Researcher: What is the starting design, and how does it sit on its target?

The target is the tRNA-binding domain of methionine-tRNA ligase from Listeria monocytogenes serotype 4b: DFDKIDLRVAEVKQVDKVKKADKLLCFQLDLGEGKLRQVLSGIAEFYQPEELIGKKVIVVSNLKPVKLRGLMSEGMILSGEKDGKLSVIEASSALPNGAKVK

The binder is an antibody Fv, numbered sequentially along each chain: VH: EVQLVQSGAEVKKPGASVKVSCKASGYSFLTFIFHWVRQAPGQGLEWIGGIQALFGRAKYRQKFQGRVTMTADTSTSTVYMELSSLRSEDTAVYYCARTVMLGPFLDFDSGDIVWGQGTLVTVSS VL: DVQVTQSPSSLSASVGDRVTITCRSSQSVNKSNVKSYLSWYLHKPGKAPQLLIYEISNRASGVPDRFSGSGSGTDFTLTISSLQPEDFATYYCMQSTRYSATFGQGTKVEIK

In silico complex, binder last:
């Protein structure tokens, strides 16, 4: 099952709040693809957008796109959660955008 | 046009188990959270629990803890709910529903919910 | 567990009437702290439930303008501004948290 999931390092370039979706942030991620990839994530409770800019996150990159609130999402940002505390999973800044996670 | 198609009606005796399936058509199965909700005759809607498809993480309403198991099969895009030790009061229509997974939580209320057609489970002695 | 109570349990109304259904939760819902939400569902016999309102006041896609939701804290309201023949159904409020959901007992709306 893990071999079916393609995990990549992505750099957060832009984050916006989503109208009529208090839980959502809309990310523009650089996976080294020549264009940014838009991904939605329900972590707005835990972050202001500016806190996330420049972080390298781990993205499930091989999901079919899904539309929510008129916006397309082309992946899933991984988070860790325990006892109500959440953090995105971050990669070393030494890893290039698009690096495969094994 | 994502649709959820549930398995057919079941008749069970008290003490038995039932396993209801919910097959998702369309894209993005791994982005979904699936929920199970039932309605017994003459009663309102009751949430049973939910499961993340990607990691198979499930949570159940306390009253069902120990009797319910939810699983996801990514190869067939199908989720299952198994309820054991059935009683007559478990007679109900069981609905699956899905929402887009947008974080590590089992959020039911994302505004994009899609429902299956329901599965009647009858428990009679 | 969170308890959610609706009022009234049933009502009869004519086409064109304004209908108001209330919902009270034992646990506060705070829009600015997105730990829990309140939503409204419509359920007709033989059909799956249908989402009307999510996050207290947002209409779901395809839901007519006559449906609106409001409220804060523990008290919430669904309003149907001008009842239509297709609106006879049982209506449920539902409070969700990160890991759970609780439906109210339902309000049956009958058209005269």
């Amino acid at each position: 099952d893990f071999d079916k999931i393609d995990l990549r390092v992505a750099e957060v370039k832009q984050v916006d709040k989503v109208k009529k979706a208090d839980k959502l942030l809309c990310f523009q991620l650089d996976l080294g693809e020549g264009k940014l990839r838009q991904v939605l994530s329900g972590i707005a409770e835990f972050y202001q957008p500016e806190e996330l800019i420049g972080k390298k996150v781990i993205v499930v990159s091989n999901l079919k796109p899904v539309k929510l609130r008129g916006l397309m999402s082309e992946g899933m940002i991984l988070s860790g959660e325990k006892d109500g505390k959440l953090s995105v999973i971050e990669a070393s800044s030494a890893l290039p955008n698009g690096a495969k996670v094994k | 046009e994502v649709q959820l198609v549930q398995s057919g009606a079941e008749v069970k005796k008290p003490g038995a188990s039932v396993k209801v399936s919910c097959k998702a058509s369309g894209y993005s199965f791994l982005t979904f959270i699936f929920h199970w909700v039932r309605q017994a005759p003459g009663q309102g809607l009751e949430w049973i629990g939910g499961i993340q498809a990607l990691f198979g993480r499930a949570k159940y309403r306390q009253k069902f803890q120990g009797r319910v198991t939810m699983t996801a099969d990514t190869s067939t895009s199908t989720v299952y709910m198994e309820l054991s030790s059935l009683r007559s009061e478990d007679t109900a229509v069981y609905y699956c529903a899905r929402t887009v997974m947008l974080g590590p939580f089992l959020d039911f209320d994302s505004g994009d919910i899609v429902w299956g057609q329901g599965t009647l489970v009858t428990v009679s002695s | 567990d969170v308890q959610v109570t609706q009022s009234p349990s049933s009502l009869s109304a004519s086409v064109g009437d304004r209908v108001t259904i209330t919902c009270r939760s034992s646990q506060s819902v705070n829009k600015s702290n997105v730990k829990s939400y309140l939503s409204w569902y419509l359920h007709k016999p033989g059909k799956a439930p249908q989402l009307l309102i999510y996050e207290i006041s947002n209409r779901a896609s395809g839901v007519p303008d006559r449906f609106s939701g409001s409220g804060s804290g523990t008290d919430f309201t669904l309003t149907i501004s001008s009842l239509q023949p297709e609106d006879f159904a049982t209506y449920y409020c539902m409070q969700s948290t990160r890991y759970s959901a609780t439906f109210g007992q339902g309000t049956k709306v009958e058209i005269k």

Modeller: Every structure and outcome here is computed, with no experimental confirmation. CDR-H3 lays heavy-chain L102 against target L24, and heavy-chain P104 and F105 against target L86. CDR-H1 meets target L63 and K64, while the light chain faces the target's charged stretch from K20 to K23.

Researcher: Round one changes heavy-chain S to I at position 28, light-chain N to Y at position 33 and light-chain Y to H at position 37. What happens?

Modeller: It ranks level with the template, meaning the best design so far, which stays. Heavy-chain I28 trades hydrogen bonds to the target backbone for packing against target L63 and K64. Light-chain Y33 reaches target D83 and G84, and light-chain H37 switches from target K23 to D22. These exchanges may cancel.

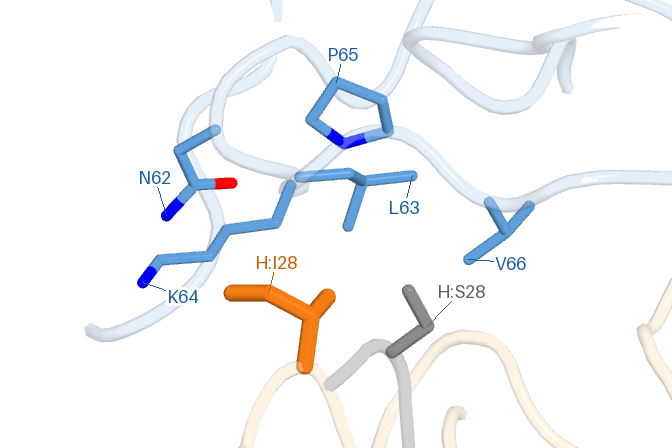
Heavy-chain S to I at position 28, with the old side chain gray, the new orange and target N62 to V66 blue. Only one of the repeated predictions is pictured each time, with dashes for its possible hydrogen bonds; a bond that most other predictions lack is treated as absent in the text.

Researcher: And light-chain Y to D at position 37 alone?

Modeller: It is predicted to be tolerated, leaving the template unchanged. Tyrosine rests against target K23 and hydrogen-bonds to its backbone. Aspartate forms a salt bridge with that lysine instead, apparently an even trade.

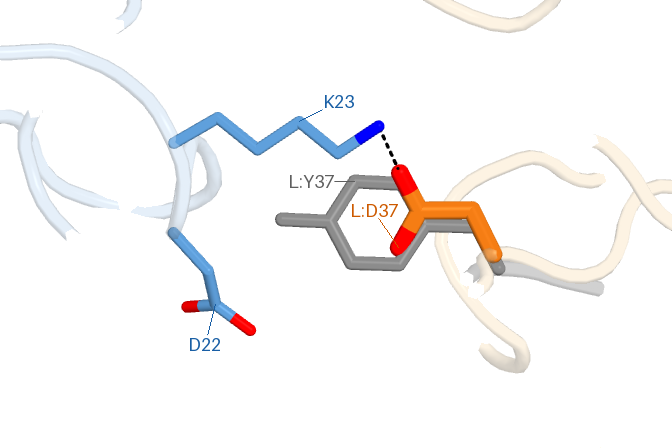
Light-chain Y to D at position 37, beside target D22 and K23.

Researcher: What about heavy-chain L to Q at position 102, with light-chain V to Q at position 34 and E to N at position 55?

Modeller: That ranks lower. Heavy-chain Q102 keeps its backbone hydrogen bond with target G42 but loses target L40 and S41, perhaps because an amide suits this partly nonpolar patch poorly. Both light-chain replacements also loosen contact around target D22, so the cause is unresolved.

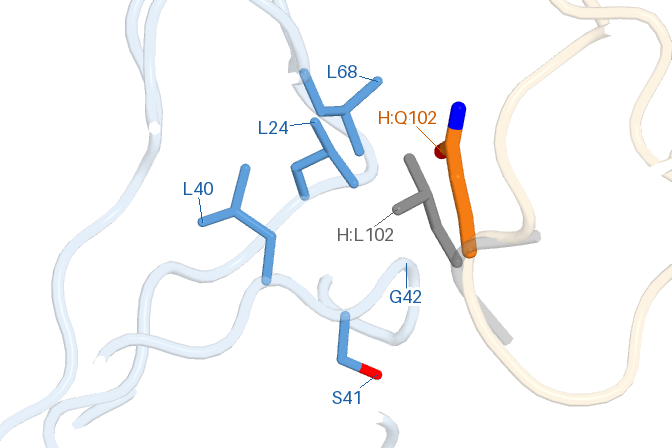
Heavy-chain L to Q at position 102, among target L24, L40, S41, G42 and L68.

Researcher: How does heavy-chain T to A at position 31 fare, with light-chain V to G at position 34 and Y to S at position 37?

Modeller: It is a predicted loss. The original side chains cover target L63, M76, D22, E45 and K23, whereas their smaller successors only graze the surface. Lost packing is the likely reason.

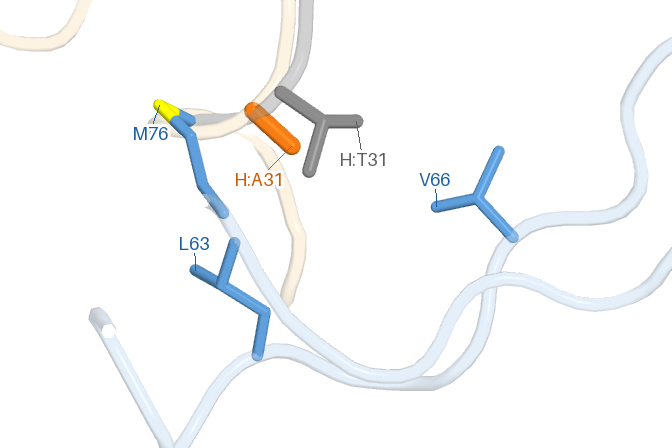
Heavy-chain T to A at position 31, near target L63, V66 and M76.

Researcher: And light-chain N to D at position 58?

Modeller: The design ranks lower. Asparagine leans on target K20, but aspartate finds no lasting partner, and the binder shifts. A nearby opposite charge does not guarantee a salt bridge.

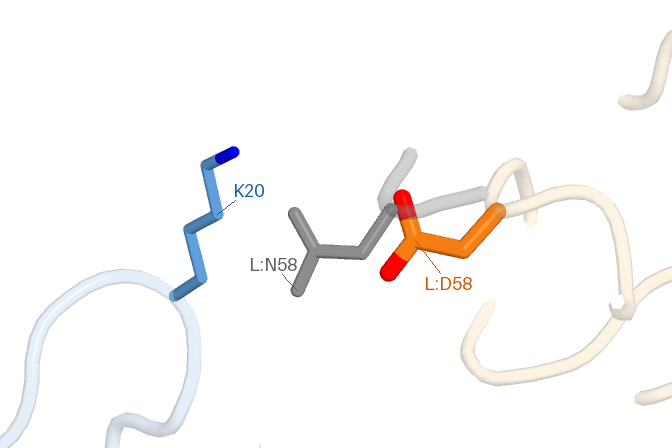
Light-chain N to D at position 58, with target K20.

Researcher: What does heavy-chain D to L at position 112 do?

Modeller: It is predicted to be severely damaging. Aspartate sits against target L68, while leucine, though hydrophobic, holds no stable contact. The salt bridge from heavy-chain D107 to target K23 also disappears, suggesting that the acid at position 112 helps arrange the loop.

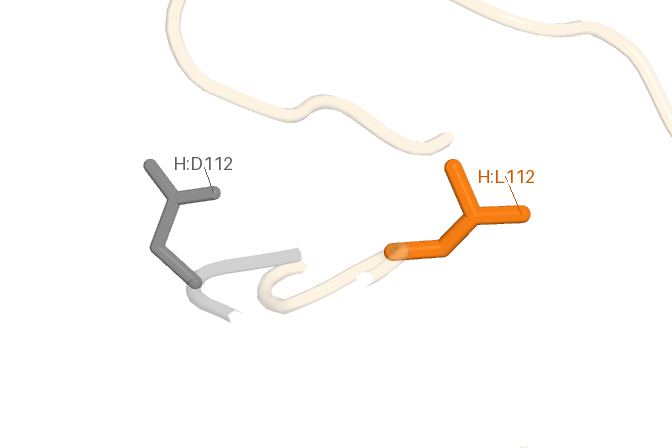
Heavy-chain D to L at position 112, with the old binder overlaid on the new pose.

Researcher: How about heavy-chain V to P at position 100 with light-chain N to Y at position 58?

Modeller: The pair ranks higher and enters the template. Proline contacts target L68, where valine met target V66. Tyrosine retains target K20 and adds packing and a hydrogen bond to target D22, plausibly through its longer reach. Heavy-chain D112 also gains a salt bridge to target R69. Either replacement could be responsible.

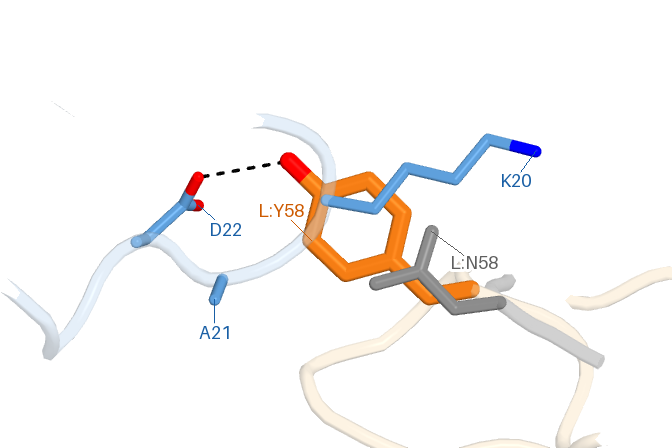
Light-chain N to Y at position 58, beside target K20, A21 and D22.

Researcher: And light-chain R to T at position 98?

Modeller: A predicted loss follows. Arginine pairs with target E45 and lies against target F46. Threonine, short and neutral, keeps neither contact, which probably explains the drop.

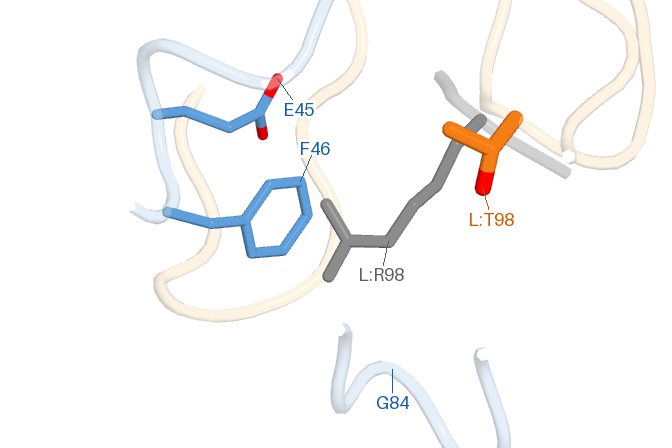
Light-chain R to T at position 98, near target E45, F46 and G84.

Researcher: The next round combines heavy-chain S to D at position 28 and L to Y at position 102 with light-chain Y to N at position 58. The result?

Modeller: It ranks lower. Heavy-chain Y102 touches more of the target than leucine does, but heavy-chain D28 loses the hydrogen bonds to the backbone of target K64 and P65, and light-chain N58 gives up target D22. Those losses may outweigh the extra packing.

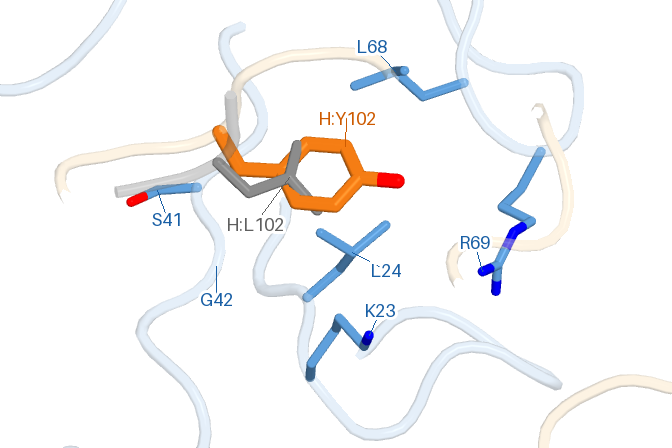
Heavy-chain L to Y at position 102, among target K23, L24, S41, G42 and L68.

Researcher: What about heavy-chain T to N at position 31?

Modeller: That is predicted to be advantageous and joins the template. Asparagine keeps threonine's contact with target L63, adds target V66 and hydrogen-bonds to the backbone of target K64. Its amide seems well placed for this loop's exposed backbone.

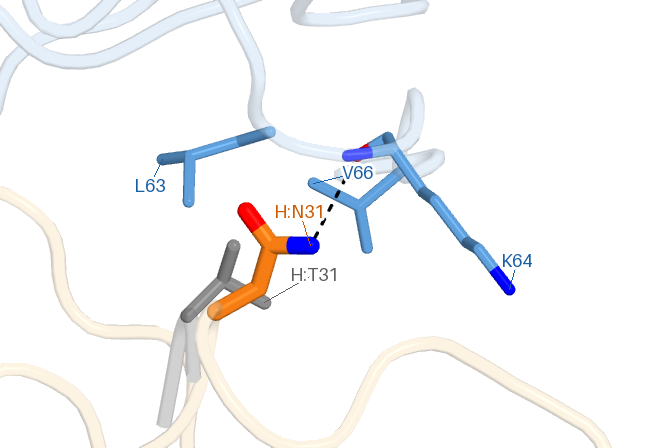
Heavy-chain T to N at position 31, beside target L63, K64 and V66.

Researcher: And heavy-chain S to W at position 28 and G to Y at position 111, with light-chain Y to D at position 37?

Modeller: The ranking hardly moves, so the template stands. Heavy-chain W28 adds target L63, heavy-chain Y111 covers target L24 and R69, and light-chain D37 still meets target K23. Heavy-chain D109 loses a salt bridge to target R69, possibly offsetting the aromatic packing.

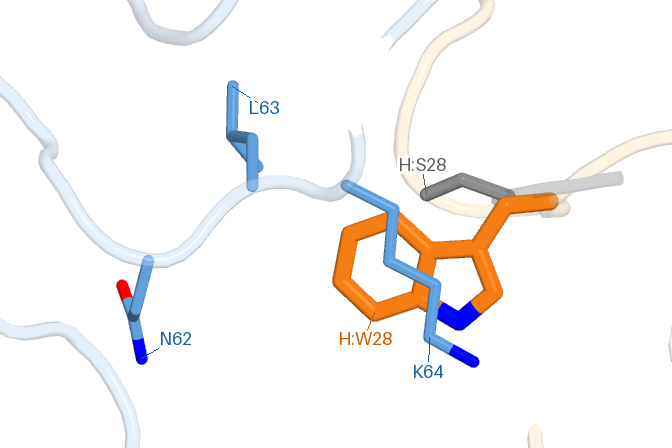
Heavy-chain S to W at position 28, near target N62, L63 and K64.

Researcher: What comes of heavy-chain G to A at position 111 and D to E at position 112, with light-chain S to G at position 32?

Modeller: A slight predicted gain, and all three carry forward. Alanine's methyl rests against target R69, which glycine only brushes. Glutamate preserves aspartate's salt bridge and backbone hydrogen bond to that arginine while adding packing against it. Light-chain position 32 has no regular partner either way. The closer fit may help, though no replacement is isolated.

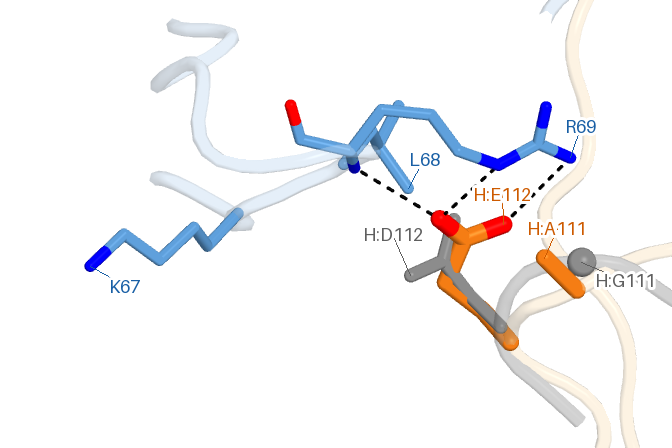
Heavy-chain D to E at position 112 and G to A at position 111, with target K67, L68 and R69.

Researcher: How about heavy-chain P to M at position 100 and F to L at position 105, with light-chain Y to K at position 58?

Modeller: Together they are predicted to be damaging. Methionine adds target V66, but leucine lacks phenylalanine's contact with target F46. Lysine loses target D22 and brings positive charge near target R69. Lost ring packing and repulsion could both contribute.

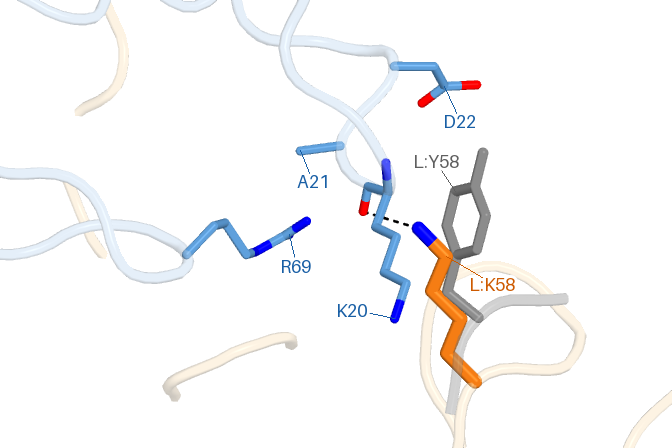
Light-chain Y to K at position 58, among target K20, A21, D22 and R69.

Researcher: And light-chain K to S at position 31?

Modeller: It ranks slightly higher and becomes the template. Neither residue consistently touches the target. Light-chain N33 picks up target D83, but the contacts offer no direct explanation.

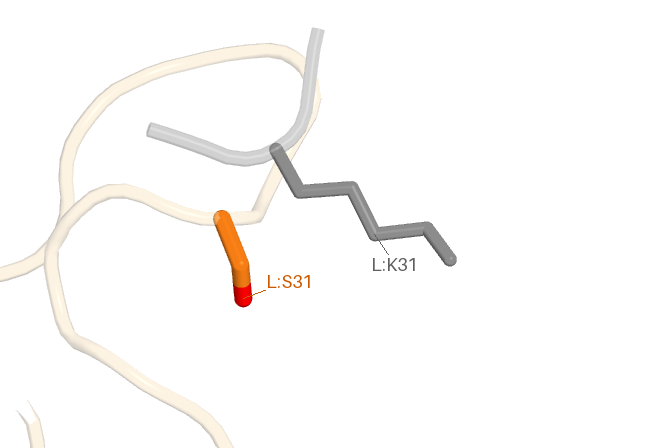
Light-chain K to S at position 31, with no target residue close enough to show.

Researcher: What about heavy-chain A to G at position 111, with light-chain S to K at position 31 and Y to N at position 58?

Modeller: That ranks far lower. Glycine scarcely reaches target R69, and heavy-chain E112 loses its salt bridge there. Asparagine surrenders tyrosine's hold on target K20 and D22, although light-chain K31 now touches the latter. The three reversions cannot be weighed separately.

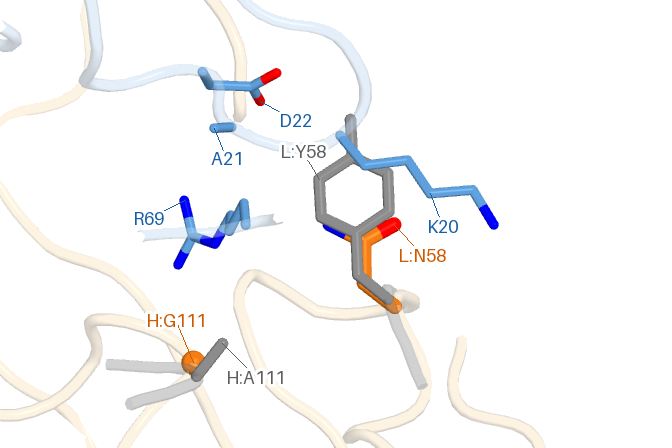
Light-chain Y to N at position 58 and heavy-chain A to G at position 111, with target K20, A21, D22 and R69.

Researcher: Which design is best overall?

Modeller: The template from round fourteen, which ranks far higher than the start and has a confidently predicted interface. It carries heavy-chain N31, P100, A111 and E112, and light-chain S31, G32 and Y58.

Its sequence is: VH: EVQLVQSGAEVKKPGASVKVSCKASGYSFLNFIFHWVRQAPGQGLEWIGGIQALFGRAKYRQKFQGRVTMTADTSTSTVYMELSSLRSEDTAVYYCARTPMLGPFLDFDSAEIVWGQGTLVTVSS VL: DVQVTQSPSSLSASVGDRVTITCRSSQSVNSGNVKSYLSWYLHKPGKAPQLLIYEISYRASGVPDRFSGSGSGTDFTLTISSLQPEDFATYYCMQSTRYSATFGQGTKVEIK

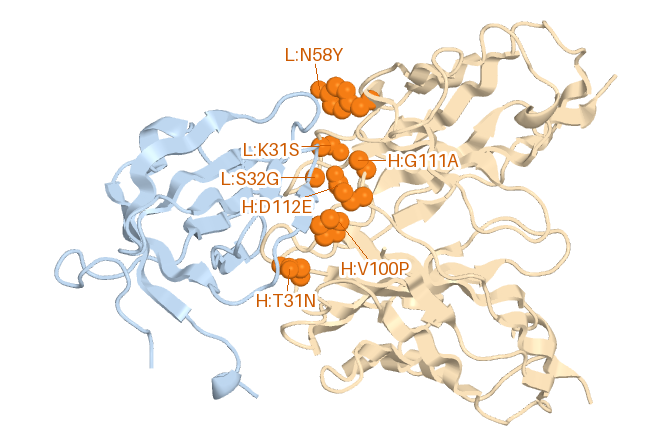
The final complex, with the target pale blue, the binder pale orange and side chains that differ from the start as orange spheres.

Researcher: So what does this target want from a binder?

Modeller: The predictions favor a hydrophobic CDR-H3 flanked by polar contacts. Single replacements support an amide at heavy-chain position 31 for the backbone of target K64, an acid at heavy-chain position 112 beside target L68 and R69, and arginine at light-chain position 98, which ends up against target K23 and G42.

Combined replacements suggest, less firmly, keeping light-chain Y58 across target K20 and D22, and heavy-chain P100, L102, F105 and A111 against target L68, L24, F46 and R69 respectively. Light-chain position 37 accepts tyrosine or aspartate opposite target K23.

The predictions disfavor leucine at heavy-chain position 112, shrinking several contact residues together, and aspartate, or possibly any charge, at light-chain position 58.